# Substitutions at an antibody interface with a Rieske domain-containing protein

Target, a Rieske domain-containing protein from Alcanivorax (possibly one domain of it): MFHRLVRTMDLYDGLRMPVRVGRDELLLIHEDGQTWLVQRRCPHADFPLDRCTVSGSQLRCPGHGMEFSLRTGQCLTASYRLEQYRIDYDGPWLGVEA

Starting antibody Fv: VH: EVQLVQSGAEVKKPGSSVKVSCKASGGTSSVYEDSWVRQAPGQGLEWMGAIVPVADFINYAQKFQGRVTITADESTSTAYMELSSLRSEDTAVYYCARMNFRLYAFDYWGQGTLVTVSS VL: NFMLTQPHSVSESPGKTVTISCTRSSGSIDGGHVQWYQQRPGSAPTTVIYENNKRPSGVPDRFSGSIDSSSNSASLTISGLKTEDEADYYCQSWDGSSDDKIFGGGTKLTVL

This is the structural model for those sequences.
């Protein structure tokens, strides 16, 4: 089932929006023309990623500076993994199949 | 440019409820958070909770959990805050404020709604 | 939730510089960006600083913000004070553990 999250015309670089899909709290990230959907809280210490920095397809958690690949979800310095969700489109809507 | 217009002042008795509305105009984006912030006479600002309508995301301040209900009607561009079991210390000006997620700042504020709770 | 503590009042003469502190009681000040709001009597607040040290369009550059990790605090600095700066000032941050927005107690600035 397609869950609508945002209209594509409303996306902008720097967007960090918390969303709820079922029971999951996720974070919608848009930067450099790319959009990702990830778990909202850092797997290291459960710190919210709402103020994360994104550059070069890497995400930096604002809590303790843990860095994750947005391509693989893998933490760059430890065995933590950032869960990612597949994004789909239906007309003007960006969303997720759940 | 977004403009937030709130419902008028209310006088309430202890134990009753109040529902304040906040109607937005001028905005076209579906990406926003509307917060409710109150200010008792001579006191500071106190955050009560927020709603992200498009994302079905609602959060209540721990102090108000169980007494506050925040809703929105996207078709009328109106947010609502309902506070139940009113006490005299709930006398305050209630503001709605809209946040830009990029900045985490309240960019737009309503004019405020005075709610007076007196017996 | 953490608390943000501000001085109750500060005063200074026109043309001078004032600094308003905002100290976080637990957790790091770095853990949530700090905003500053100005509220003149009878009016809704307006933003003067966001993201610790950035100014919205239309806010004079004599308003500046900073954070200091060693004292776990934020500061609003207003240089070249004008009588129009007389207002209440609130710092605000976000408590990531509870998801609450936390305001400081407010500081009344008097320009004498």

The heavy chain initially covered a hydrophobic patch formed by target L15, M17, P18, V19 and W93, with hydrogen bonds to nearby R7, D10 and R20. The light chain faced an arginine-rich surface around target R40, R41 and R51.

All structures and binding effects described here were computed, and none was measured. Numbering is sequential along each chain and follows no antibody scheme.

## Step 1. Heavy-chain V54Y and light-chain S97F

Heavy-chain V54, in CDR-H2, rested against target M17 and W93, while light-chain S97, in CDR-L3, had no steady partner. The substitutions gave a predicted gain, making this the current lead.

Y54 kept only the W93 contact. F97 packed against target F47 and P48 and made a backbone hydrogen bond to R41. Covering more nonpolar surface probably helped, although neither substitution was tested alone.

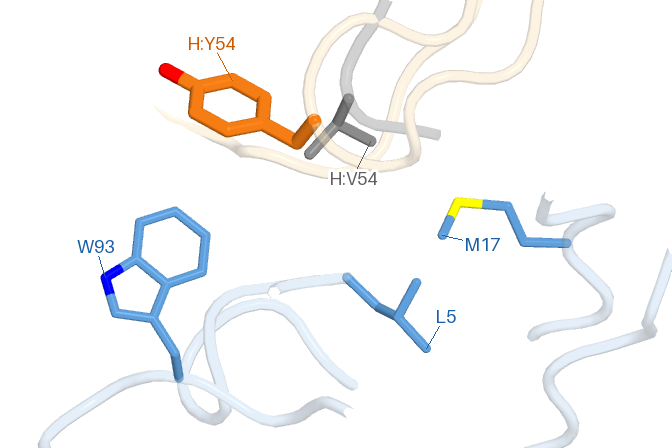
Heavy-chain V54Y near target L5, M17 and W93, with the old side chain gray, the new one orange and target residues blue. Each close-up shows one of several predicted models, with close polar atoms joined by dashes; the text counts only contacts that most of the models share.

## Step 2. Heavy-chain S29L/V31N

In CDR-H1, S29 grazed target R7 and D10, and V31 lay against V6, D10, L15 and M17. The pair was computed to be strongly unfavorable and was dropped.

The variant could not be placed reliably on the target, leaving no contacts to explain the result.

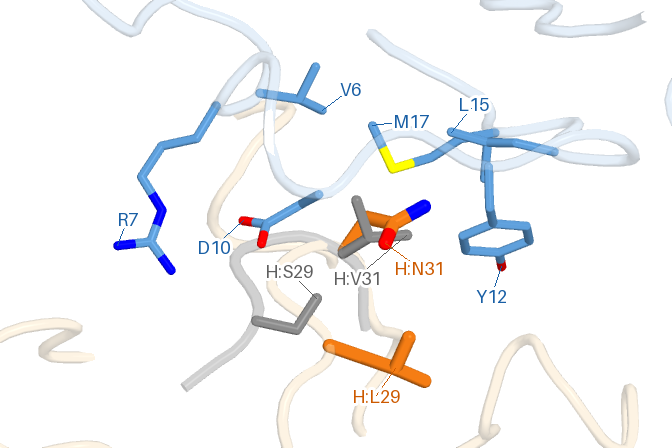
Heavy-chain S29L/V31N laid onto the earlier design's pose, near target V6, R7, D10, L15 and M17.

## Step 3. Light-chain H33E/W94E

H33, in CDR-L1, touched and hydrogen-bonded to target R51. W94, in CDR-L3, covered target P48, D50 and R51. A predicted gain carried both substitutions forward.

Each glutamate formed a salt bridge with R51, and light-chain D99 gained one with target R41. Matching the positive surface apparently outweighed the lost tryptophan packing and hydrogen bonds.

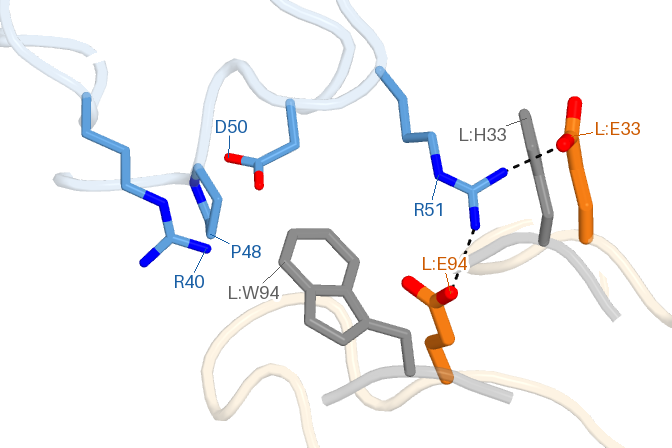
Light-chain H33E/W94E beside target R40, P48, D50 and R51.

## Step 4. Heavy-chain V31N/V52I/Y54V

V31 contacted target V6, D10, L15 and M17, while V52 touched M17 and Y54 touched W93. The result was a large predicted loss, so the current lead stood.

N31 retained only M17, I52 added target P18, and V54 stayed on W93. Heavy-chain S30 lost contacts with target V6 and R7, suggesting a loosened CDR-H1, though no single substitution could be blamed.

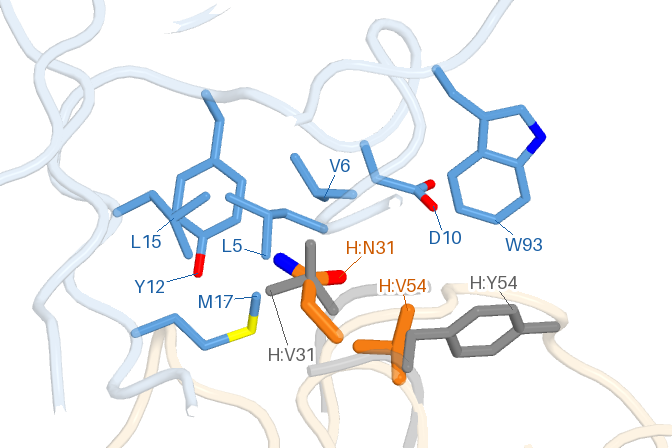
Heavy-chain V31N/Y54V with target V6, D10, L15, M17 and W93.

## Step 5. Heavy-chain V31N/A55S/F57L

V31 still lay against target V6, D10, L15 and M17. In CDR-H2, A55 touched target V19 and paired backbones with R20, while F57 contacted P18, V19, E25 and R40. This combination was computed to be favorable and became the current lead.

N31 hydrogen-bonded to the target D10 backbone. S55 bonded to the R20 backbone, and both S55 and L57 now packed against R20. A closer fit along this strand may explain the gain, since V31N had also appeared in losing combinations.

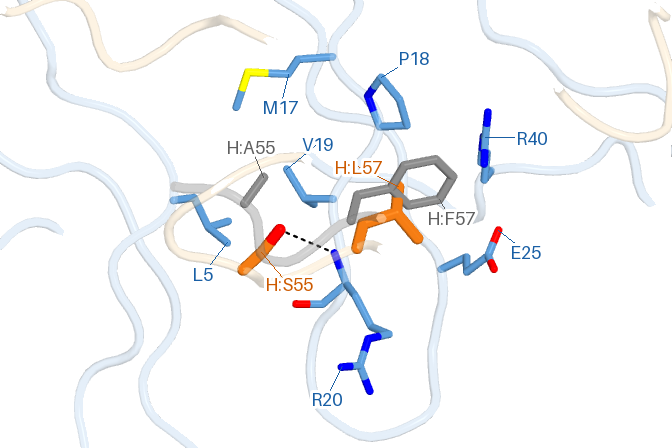
Heavy-chain A55S/F57L along target P18, V19, R20, E25 and R40.

## Step 6. Heavy-chain Y54I/L57I

Y54 leaned on target W93, and L57 spanned P18, V19, R20 and E25. The isoleucines brought a large predicted loss and were discarded.

No dependable pose emerged. Isoleucine branches closer to the backbone than either original residue, which may have disturbed the loop's fit.

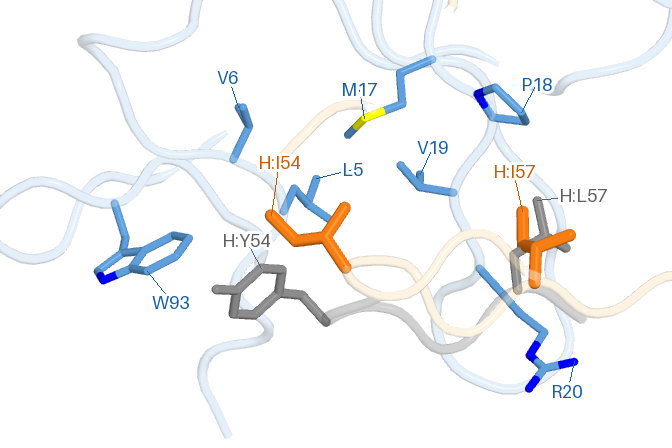
Heavy-chain Y54I/L57I near target P18, V19, R20 and W93.

## Step 7. Heavy-chain S29E/S55F

S29 only brushed target R7 and D10, whereas S55 touched V19 and R20 and bonded to the R20 backbone. The pair was computed to be unfavorable and was not kept.

E29 found no steady partner. F55 added target L5 and held R20 through its own backbone, but heavy-chain S30 lost contacts with target V6, R7 and D10. That disruption plausibly cost more than the added packing returned.

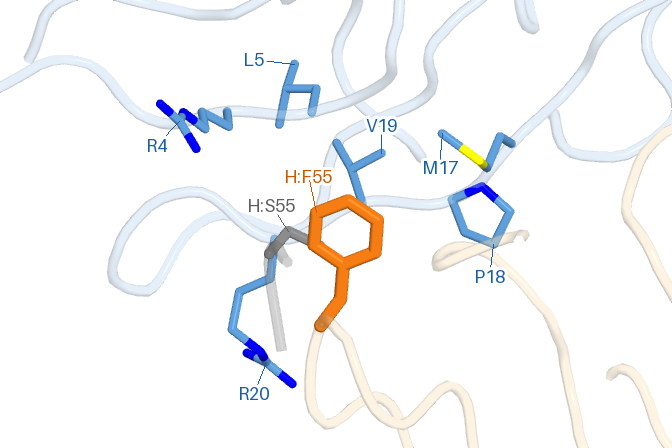
Heavy-chain S55F beside target L5, V19 and R20.

## Step 8. Heavy-chain S30D/Y104L

S30 nestled against target V6 and W93 and hydrogen-bonded to R7 and D10. Y104, in CDR-H3, bonded to the backbones of target R16 and D50. A predicted loss left the current lead in place.

D30 scarcely reached target D10 and Y12, and L104 made no lasting contact. Aspartate was probably repelled by D10, while leucine lacked tyrosine's hydrogen-bonding hydroxyl.

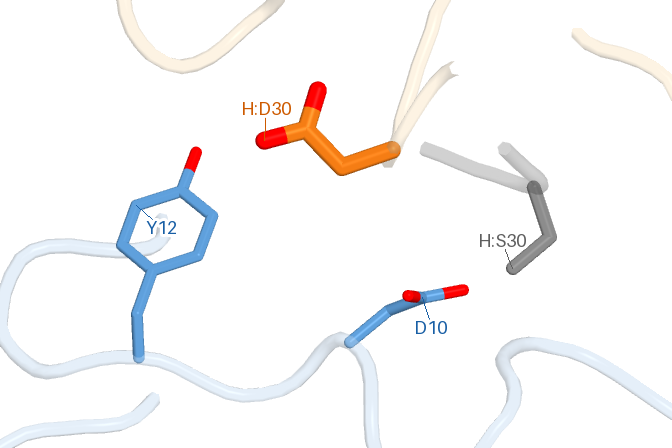
Heavy-chain S30D near target D10 and Y12, with the old binder laid onto the new pose.

## Step 9. Heavy-chain S55N and light-chain G32A

Heavy-chain S55 sat against target V19 and R20, and light-chain G32 had no consistent contact. The predicted loss was large, and neither substitution was retained.

N55 kept V19 and the bond to the R20 backbone but stopped packing against R20. A32 remained unengaged. These modest changes did not explain the size of the loss.

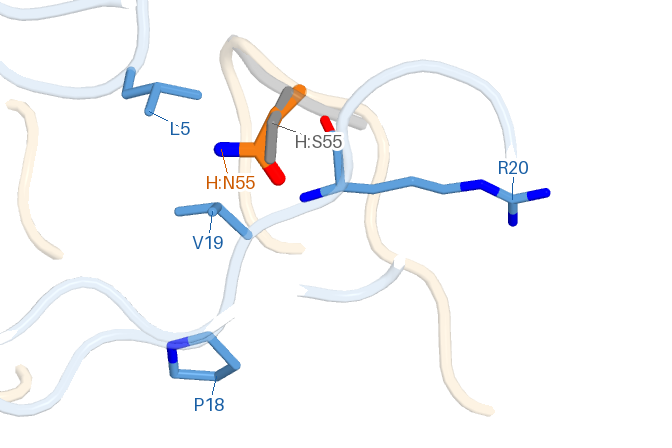
Heavy-chain S55N with target L5, P18, V19 and R20.

## Step 10. Heavy-chain F101I and light-chain F97L

Heavy-chain F101 covered target M17 and P18. Light-chain F97 touched target F47 and bonded through its backbone to R41. Replacing both rings was computed to be highly unfavorable, so they stayed.

The variant's placement was uncertain. The smaller aliphatic side chains may have failed to reproduce the broad packing of phenylalanine.

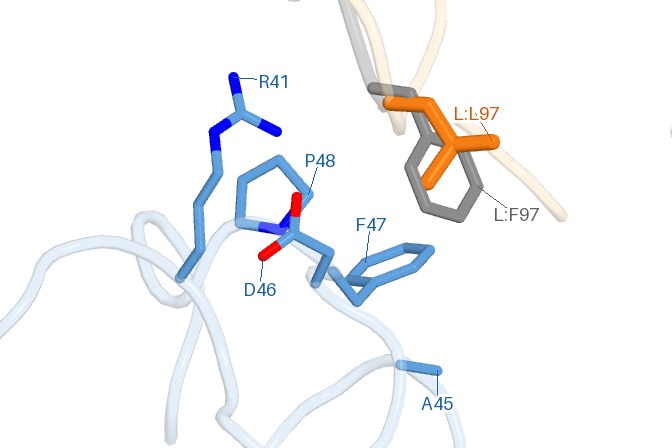
Light-chain F97L near target R41, F47 and P48.

## Step 11. Heavy-chain N31Y and light-chain E33R

Heavy-chain N31 touched and hydrogen-bonded to target D10, while light-chain E33 formed a salt bridge with target R51. The variant was set aside after a large predicted loss.

It yielded no trustworthy pose. Arginine facing R51 would be expected to repel it, and tyrosine may have crowded CDR-H1.

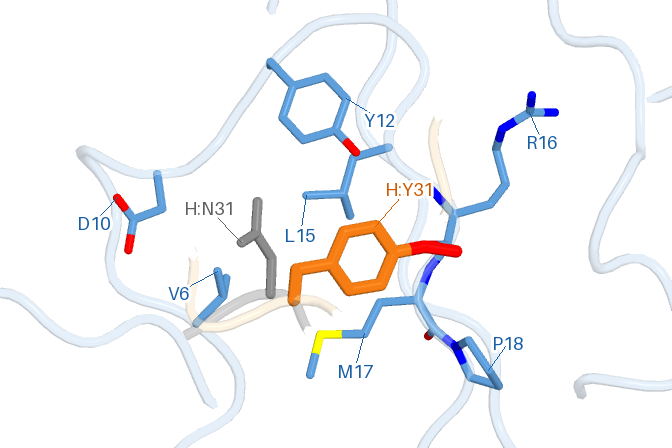
Heavy-chain N31Y among target V6, D10, Y12, L15 and M17.

## Step 12. Heavy-chain N100L/F101L

In CDR-H3, N100 skimmed target Y12, and F101 rested on M17 and P18. The leucines were computed to be strongly unfavorable and were dropped.

The complex could not be modelled with confidence. Together with step 10, this suggested that the F101 ring mattered, although both steps included another substitution.

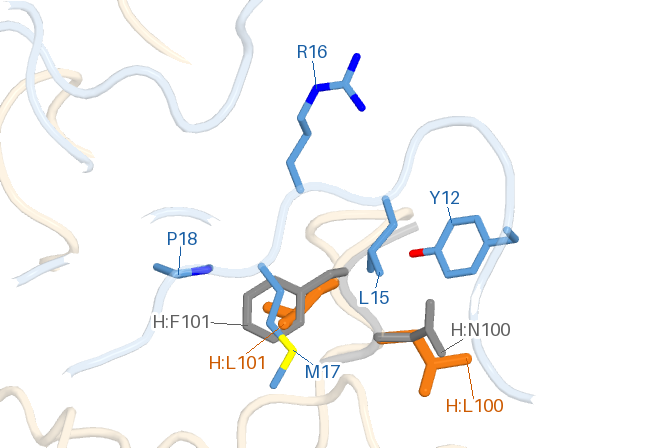
Heavy-chain N100L/F101L beside target Y12, L15, M17 and P18.

## Step 13. Heavy-chain V52I/Y54V and light-chain E33Y

Heavy-chain V52 just reached target P18, and Y54 contacted W93. Light-chain E33 held its salt bridge with target R51. A predicted gain made this combination the current lead.

I52 packed against P18, V54 moved onto target R4 and L5, and heavy-chain D56 gained a salt bridge with target R20. Y33 lay against R51, while heavy-chain N31 lost its hold on target D10. A reseated CDR-H2 may have helped. V52I/Y54V had been part of the loss in step 4, so its effect probably depended on the surrounding residues.

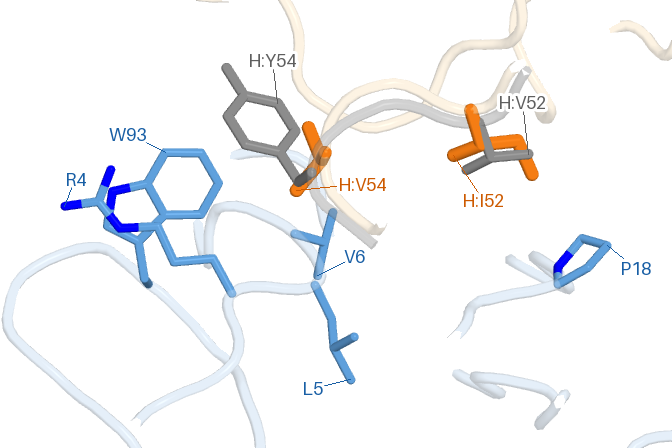
Heavy-chain V52I/Y54V with target R4, L5, P18 and W93.

## Step 14. Heavy-chain S55A/L57F

S55 contacted target V19 and R20, and L57 extended across P18, V19, R20 and E25. Restoring the starting residues produced a large predicted loss, and the current lead was kept.

No reliable pose was available to inspect. The reversal nevertheless supported S55 and L57 as a pair, without separating their contributions.

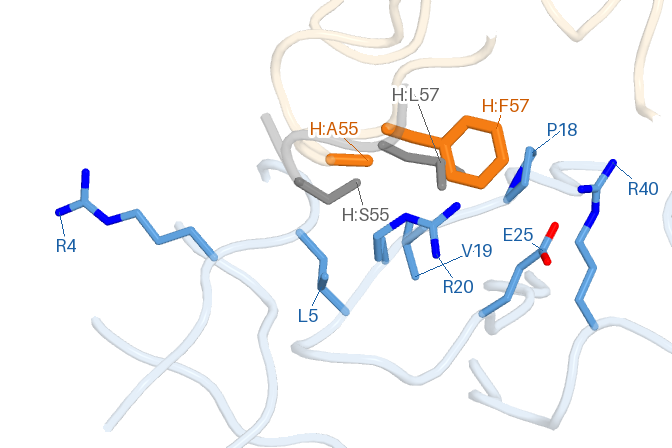
Heavy-chain S55A/L57F along target P18, V19, R20 and E25.

## Step 15. Heavy-chain N31F/V54P/L57I

N31 lightly touched target V6, D10, Y12 and M17. V54 met target R4 and L5, and L57 covered P18 through R20 and E25. Computed to be highly unfavorable, the combination went no further.

Its binding geometry remained unresolved. Proline could have distorted CDR-H2, and phenylalanine may have been too bulky at position 31.

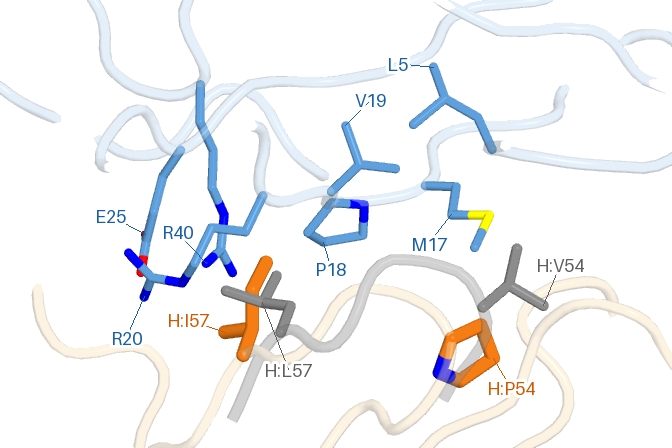
Heavy-chain V54P/L57I near target L5, P18, V19, R20 and E25.

## Step 16. Heavy-chain S55N/D56E/R102N

S55 and D56 both hydrogen-bonded to target R20, with D56 adding a salt bridge. R102, in CDR-H3, engaged target Y12. A large predicted loss ruled out the variant.

N55 touched only target V19, and E56 had no stable partner despite keeping the charge. N102 contacted target Y12, D13 and L15, which apparently could not compensate for the lost bonds to R20.

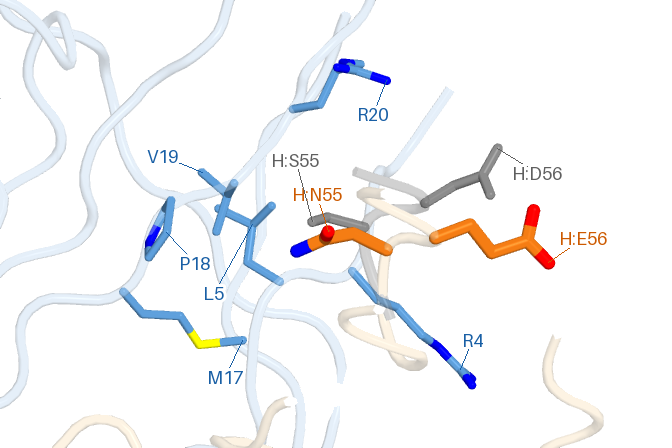
Heavy-chain S55N/D56E beside target R4, L5, V19 and R20.

## Step 17. Heavy-chain L57I/N100D and light-chain E94W

Heavy-chain L57 spanned target P18 through R20 and E25, and N100 grazed Y12. Light-chain E94 paired with target R51. The set was computed to be strongly unfavorable and was not adopted.

I57 and D100 kept the same partners. W94 exchanged the salt bridge for packing against target P48, D50 and R51, and heavy-chain S30 lost target V6 and R7. Either the missing charge pair or the CDR-H1 change may have contributed.

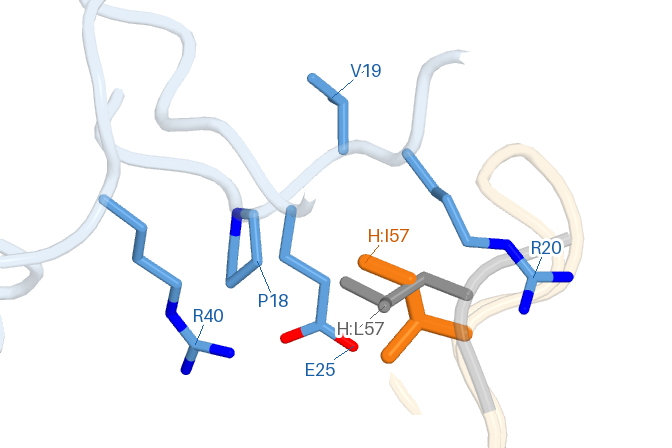
Heavy-chain L57I with target P18, V19, R20, E25 and R40.

## Step 18. Heavy-chain L57F and light-chain G96W

Heavy-chain L57 lay across target P18 through R20 and E25, while light-chain G96 brushed target F47 and P48. The outcome was a large predicted loss, leaving the current lead unchanged.

F57 kept those partners, and W96 packed against target F47, P48 and R51. However, heavy-chain S55 lost its bond to the R20 backbone, and heavy-chain S30 and V54 lost some packing. The added bulk may have displaced these contacts.

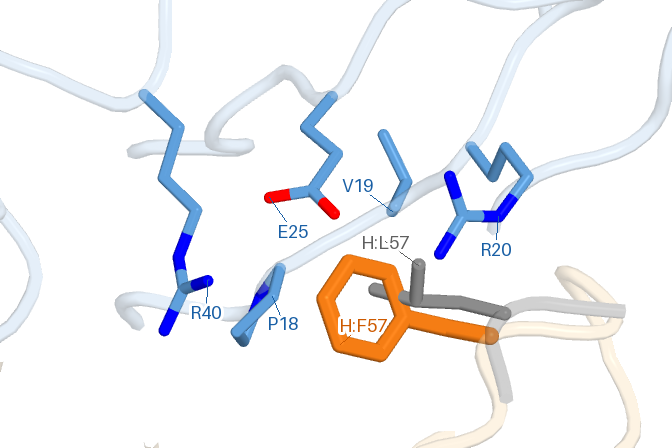
Heavy-chain L57F near target P18, V19, R20, E25 and R40.

## The final design

The design from step 13 was the best overall, with a large predicted gain over the start and a confidently modelled interface. It carried heavy-chain V31N/V52I/A55S/F57L and light-chain H33Y/W94E/S97F, with heavy-chain position 54 back at valine.

Final sequence: VH: EVQLVQSGAEVKKPGSSVKVSCKASGGTSSNYEDSWVRQAPGQGLEWMGAIIPVSDLINYAQKFQGRVTITADESTSTAYMELSSLRSEDTAVYYCARMNFRLYAFDYWGQGTLVTVSS VL: NFMLTQPHSVSESPGKTVTISCTRSSGSIDGGYVQWYQQRPGSAPTTVIYENNKRPSGVPDRFSGSIDSSSNSASLTISGLKTEDEADYYCQSEDGFSDDKIFGGGTKLTVL

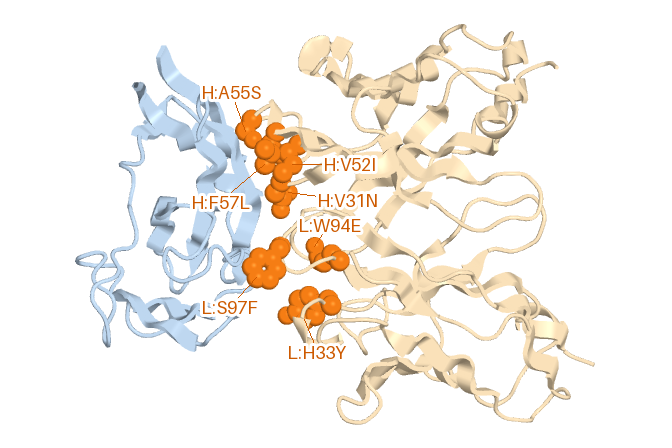
The final complex, with the target pale blue, the binder pale orange and side chains that differ from the start as orange spheres.

## What this target wants from a binder

Because substitutions came in groups, preferences at single positions remain inferences. Along target P18 through R20, the predictions favored a closely fitted heavy-chain CDR-H2, with aliphatic I52 and L57, a small hydrogen-bonding S55, and acidic D56 opposite R20. Elsewhere on the heavy chain, they favored small, polar S30 beside target R7 and D10, aromatic F101 over target M17 and P18, and Y104 bonding to the target backbone.

On the light chain, the predictions favored acidic E94 and aromatic Y33 around target R51, with glutamate also accommodated at position 33, and F97 over target F47 and P48.

They argued against like charges facing target D10 or R51, and against tryptophan at light-chain 96. On the heavy chain, the combinations to avoid had aromatics at 31, asparagine or phenylalanine at 55, isoleucine or phenylalanine at 57, or an aliphatic residue at 101. Extra bulk brought no predicted benefit when hydrogen bonds from heavy-chain S30 or S55 were lost along the way.